Side-chain replacements in a minibinder against a winged helix-turn-helix protein

The starting design was an 86-residue minibinder that laid several beta strands against the strands and loops of its target, a winged helix-turn-helix domain-containing protein.

Starting design: SLDVLHGMVYRRRIEKPGRTVEEFRLPSGESMELHIVRRNGEFTAVAFFVSASGRVRARRIPAERKSVEEIRDAALAAFREFVERQ

Target: MNQKQTQCKQIVDYIRNKGCITSLEAYQNLKVTQLAARITDLEGRGFVFAKPRMKAGGRGKPVTHYSIVKNGAEV

Structure prediction before any mutation:
């Protein structure tokens, strides 16, 4: 499994465990620096995401939260 | 006797053809965004719950062979549980 495939699996597992993921969480918890690109890769496998912009922690600028609406091919 | 969702304010918007967002806000600060996606004649749905402190949690809402109304009712039941656990 190449690095991008491994990162996609980590992201899917994270979302299934935590409910959603932000780019900061991907960087801090998974060492994934290009979350949006990995989401695009997953969309290519048939995943459908919801991507609302919401404030993390109650204050500050809204950030994109990714959650899986429909599963795609297993990663 | 108190309804945990008392005073809830509701708004609906269409983000794109086939994608609607329904927003529910409580006076106490909790909220839900319900995302309903229609593809190939079928619905899929995810609810984002936001605590009064701003923590976000998301949950898939089973949507197979359900109307939008049934999906919303299921999402509201899940939101009630989320608020009760705060």

Binder Phe48 sat among target Ala50, Pro52, Met54 and Ser67. Binder Glu33, Val50 and Val56 also met target Met54, while binder Val37, Thr44 and Val46 gathered around target Val69. All structures and effects on binding described here came from computational prediction, not from experiments. Each step made one replacement in the reference, meaning the best design up to that point.

The first step changed binder Glu69 to Asp, and the modelled interface stayed about the same. This helix position had no steady contact with the target with either acidic side chain, and the reference kept Glu69.

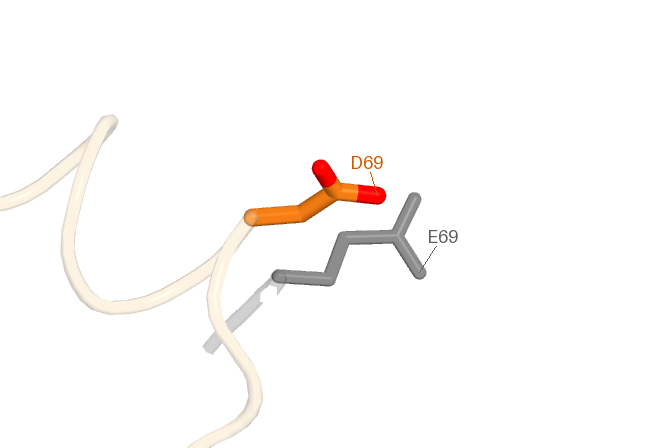
Binder Glu69 to Asp, with the old side chain gray and the new one orange; target residues, blue in close-ups, are too distant to appear here. Throughout, dashed lines are the polar contacts of just the one model drawn; a bond that most other predictions lack is treated as absent in the text.

Replacing binder Leu26 with Ala gave a design inferior by the score, which was dropped. Leu26, in the second strand, had no lasting target contact, yet the variant could not be placed with confidence. The leucine may have supported the binder's own fold.

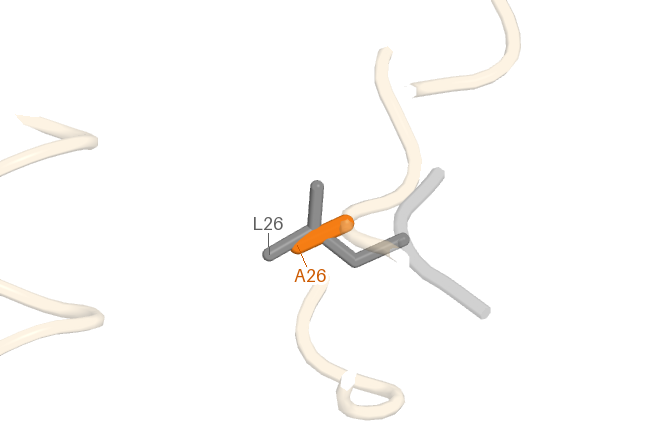
Binder Leu26 to Ala, superimposed on the reference, with no target residue in range.

With binder Glu30 to Ile, in the third strand, the modelled interface deteriorated. The glutamate had not engaged the target, so no lost contact explained why the variant's placement became uncertain. Glu30 stayed.

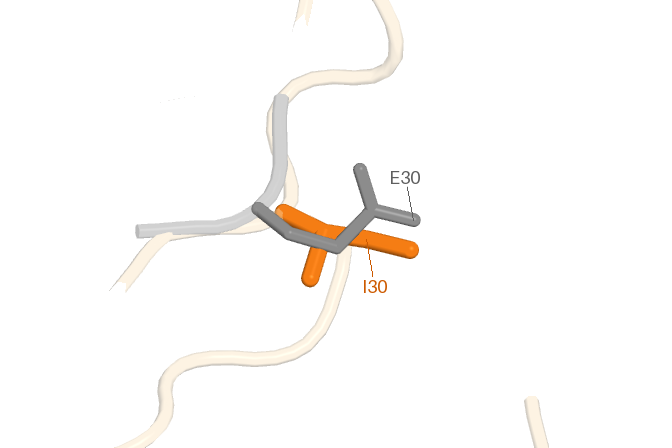
Binder Glu30 to Ile, with no target residue near enough to draw.

Binder Phe48 to Ser was far inferior by the score and was discarded. From the fourth strand, the ring had covered target Ala50, Pro52, Met54 and Ser67; with serine, no reliable binding arrangement emerged. A small polar side chain probably left this largely nonpolar patch unfilled.

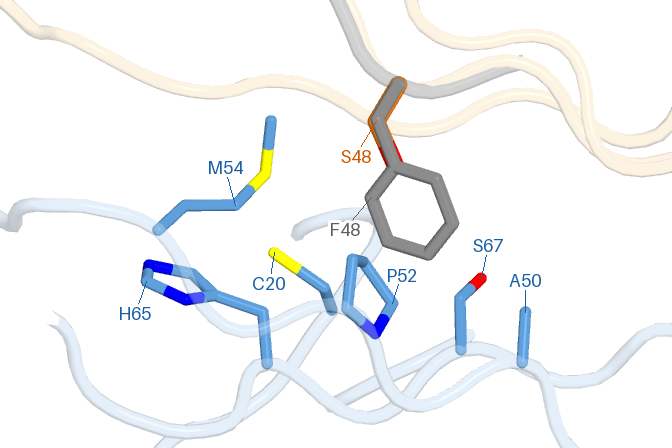
Binder Phe48 to Ser, superimposed on the reference beside target Cys20, Ala50, Pro52, Met54, His65 and Ser67.

When binder Phe48 was changed to Asp, the modelled interface deteriorated sharply. The ring was again gone and the placement uncertain, and burying a carboxylate against target Pro52 and Met54 would probably be costly. The reference retained Phe48.

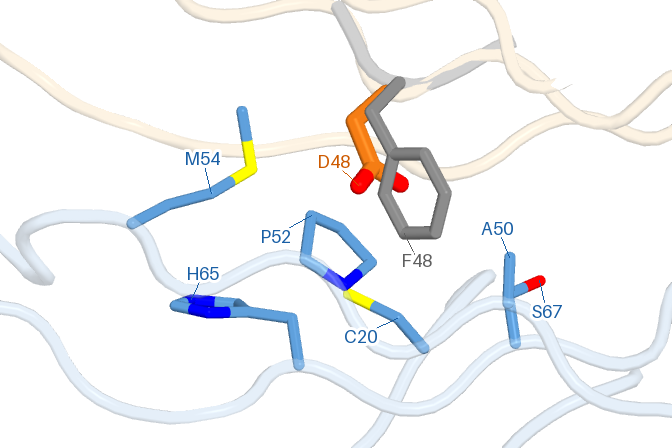
Binder Phe48 to Asp, superimposed on the reference beside target Cys20, Ala50, Pro52, Met54, His65 and Ser67.

Binder Arg38 to Glu improved the modelled interface, and this variant became the reference. Neither residue at this third-strand position held a steady target contact. The charge reversal may have acted through longer-range electrostatics or the binder's fold, but the contacts gave no explanation.

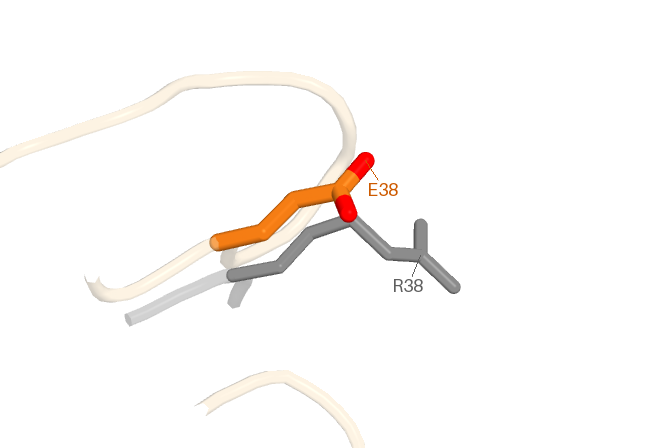
Binder Arg38 to Glu, with no target residue close enough to show.

Changing binder Phe43 to Tyr made little difference by the score and was not adopted. The position lay in the fourth strand, but its ring did not engage the target with or without the hydroxyl.

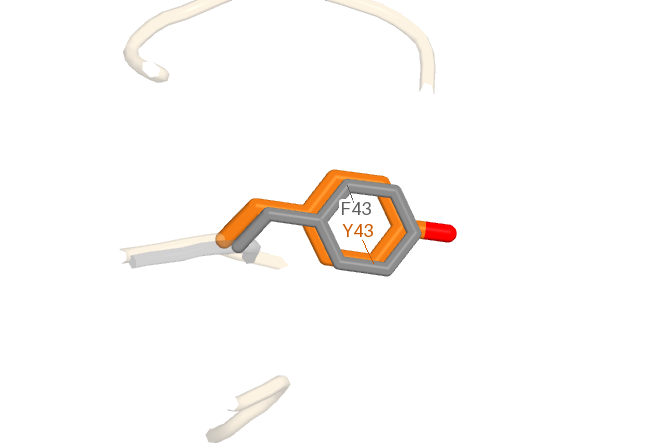
Binder Phe43 to Tyr, with the target out of range.

The next step took binder Arg19 to Val, and the modelled interface deteriorated. Arginine had reached from the second strand to form a hydrogen bond with the backbone of target Phe49. Short, nonpolar valine made no steady contact, so the lost bond was a likely cause. Arg19 was kept.

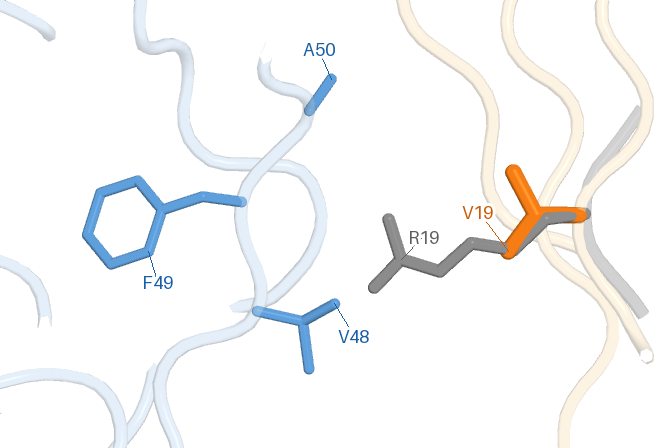
Binder Arg19 to Val, near target Val48, Phe49 and Ala50.

Binder Val50 to Leu came out about level with the reference. Both fourth-strand side chains rested against target Met54, but with leucine, binder Glu33 lost its contact with that methionine. The extra bulk seemed to bring no net gain, and Val50 remained.

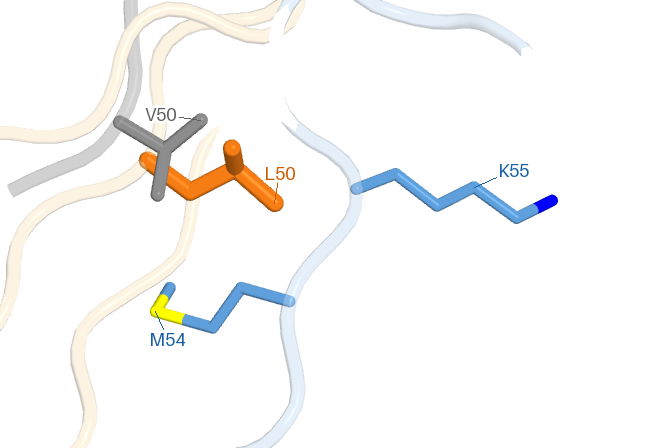
Binder Val50 to Leu, near target Met54 and Lys55.

On changing binder Ala58 to Gly, the modelled interface deteriorated greatly. In the reference, this fifth-strand alanine lay against target Gly19 and Cys20, whereas the variant had no dependable placement. Glycine removed the methyl group and may also have loosened the strand, so the replacement was plausibly harmful in two ways. It was dropped.

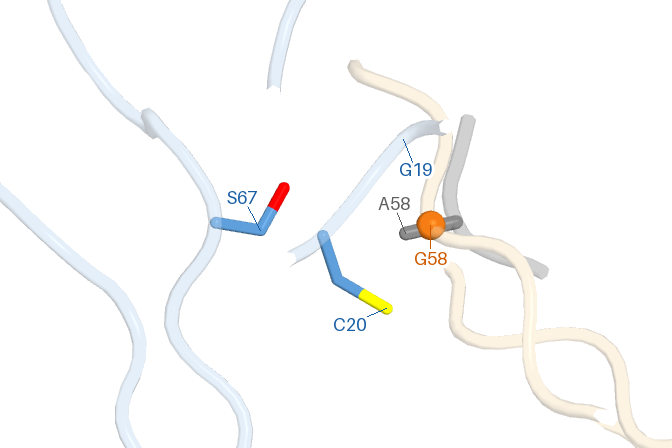
Binder Ala58 to Gly, near target Gly19, Cys20 and Ser67.

Binder Ser53 to Gln left the modelled interface essentially as good as before and was not carried forward. The loop serine had only grazed target Gly57 and Gly58. Glutamine formed a hydrogen bond to Gly58, but it joined the two backbones and needed no particular side chain.

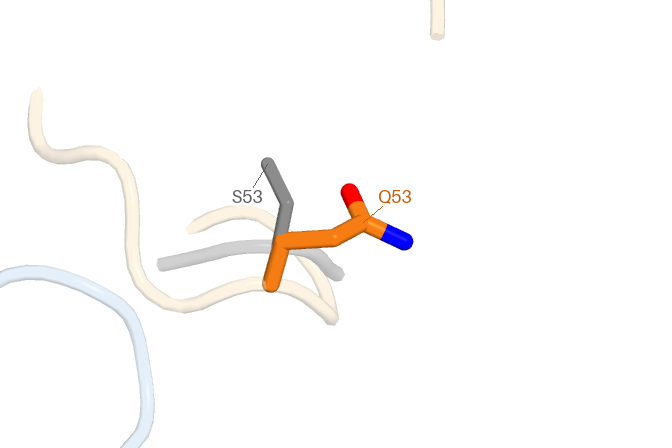
Binder Ser53 to Gln, with no target residue drawn.

By the score, binder Ala58 to Ser was far inferior. Alanine's fit against target Gly19 and Cys20 gave way to an uncertain complex, and Ala58 stayed. Together with the glycine result, this suggested a snug site that suited a methyl group but had no room or partner for a hydroxyl.

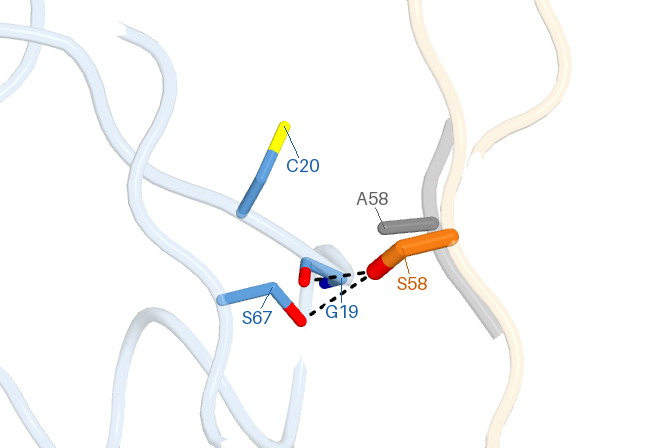
Binder Ala58 to Ser, near target Gly19, Cys20 and Ser67.

Binder Arg60 to Asn proved inferior by the score and was set aside. The fifth-strand arginine had only brushed target Ile68, Val69 and Asn71, while asparagine formed a hydrogen bond with the backbone of Ile68. That apparent gain left the decline unexplained.

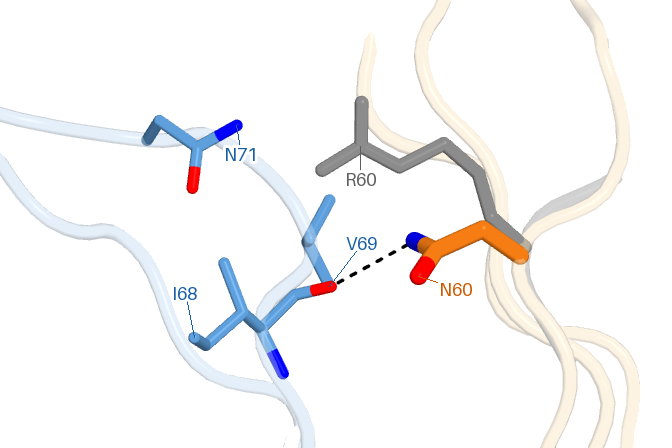
Binder Arg60 to Asn, near target Ile68, Val69 and Asn71.

After binder Val56 was changed to Phe, the modelled interface deteriorated severely. Valine had nestled against target Met54 and His65 from the fifth strand, but the variant could not be positioned reliably. The ring was probably too large for that space, and Val56 was retained.

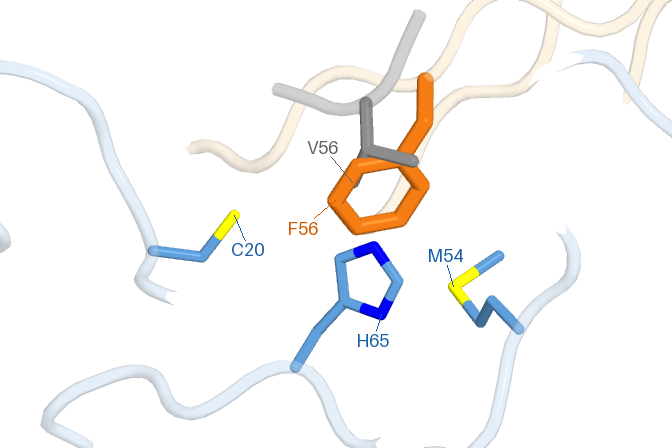
Binder Val56 to Phe, near target Cys20, Met54 and His65.

Replacing binder Phe48 with Tyr was inferior by the score. Tyrosine still lay against target Pro52, Met54 and Ser67, and added hydrogen bonds to Ser67 and the His65 backbone. However, both it and binder His35 lost contact with target Ala50, binder Val50 left target Met54, and binder Arg19 lost its bond to target Phe49. Accommodating the hydroxyl apparently disturbed the surrounding fit, and Phe48 remained.

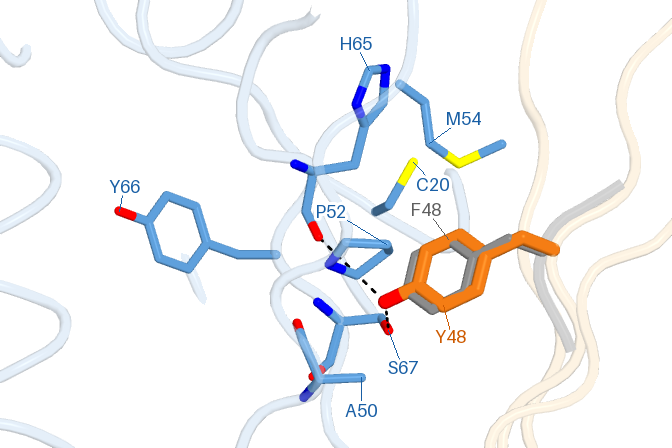
Binder Phe48 to Tyr, among target Cys20, Ala50, Pro52, Met54, His65, Tyr66 and Ser67.

With binder Arg60 to Gln, the modelled interface improved, giving a new reference that also carried Glu38. Arginine's glancing contacts gave way to a hydrogen bond with the backbone of target Ile68. Asparagine had bonded there too, so glutamine's extra methylene may have allowed the bond with less strain.

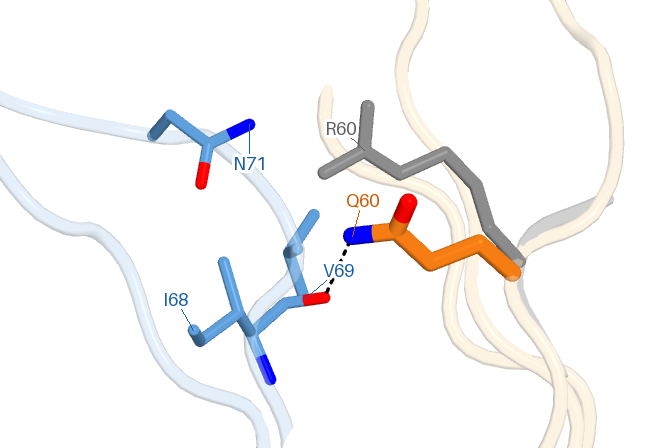
Binder Arg60 to Gln, near target Ile68, Val69 and Asn71.

Binder Arg12 to Val was on a par with the reference by the score. Neither side chain at this first-strand position held a contact with the target, and Arg12 was left in place.

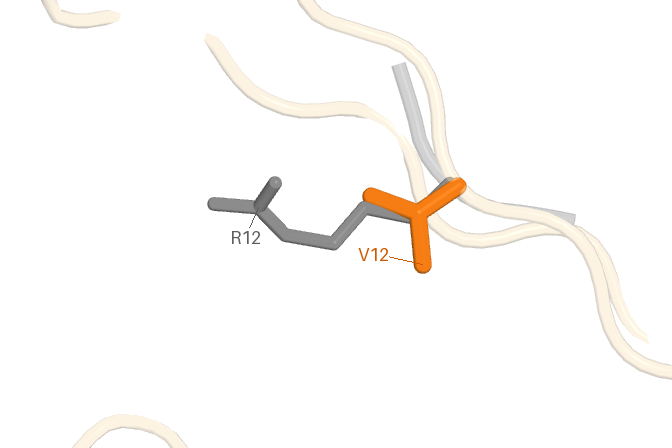
Binder Arg12 to Val, with no target residue in drawing range.

Binder Thr44 to Ser was far superior by the score and joined the reference. Both fourth-strand residues touched target Val69. With serine, binder Val37 also reached target Val48 and binder Gln60 gained a hydrogen bond to the Val69 backbone, although binder Ala58 lost contact with target Cys20. Removing threonine's methyl group may have let the sheet settle closer around Val69.

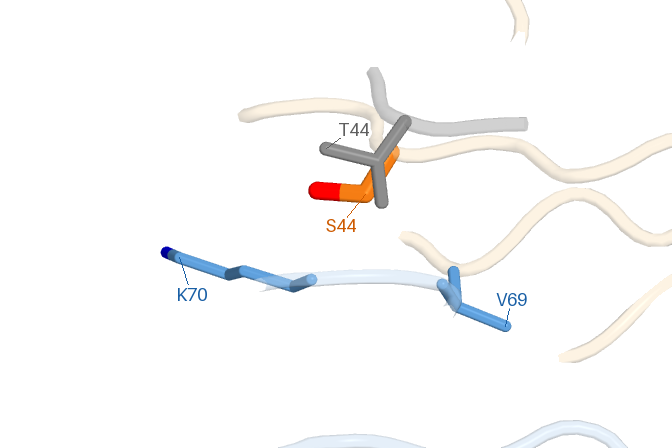
Binder Thr44 to Ser, near target Val69 and Lys70.

The best design overall combined Arg38 to Glu, Arg60 to Gln and Thr44 to Ser. It was far superior to the start by the score, and its interface was predicted with confidence.

Final design: SLDVLHGMVYRRRIEKPGRTVEEFRLPSGESMELHIVERNGEFSAVAFFVSASGRVRARQIPAERKSVEEIRDAALAAFREFVERQ

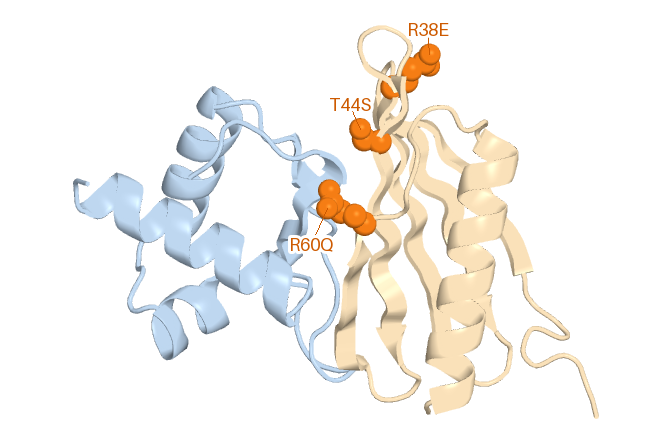
The whole final complex, with the target pale blue, the binder pale orange, and binder Glu38, Ser44 and Gln60 as orange spheres.

Against this target, the predictions favored a closely fitted nonpolar core. That meant phenylalanine at binder position 48, over target Ala50, Pro52, Met54, His65 and Ser67; a compact valine at 56, against target Met54 and His65; and alanine at 58, against target Gly19. Binder position 50 accepted either valine or leucine. Around this core, they favored a small serine at binder position 44 beside target Val69, along with polar residues that bonded to the target's backbone: binder Arg19 to target Phe49, and binder Gln60 to target Ile68 and Val69. Away from the contacts, binder Glu38, Leu26 and Glu30 were preferred, for uncertain reasons.

The binder changes to avoid, according to the predictions, were small polar or acidic residues at position 48, or even a hydroxyl on its ring, as well as aromatic bulk at 56, glycine or serine at 58, valine at 19 and asparagine at 60. A new hydrogen bond was not enough by itself, and seemed to help only where the side chain also fitted its surroundings.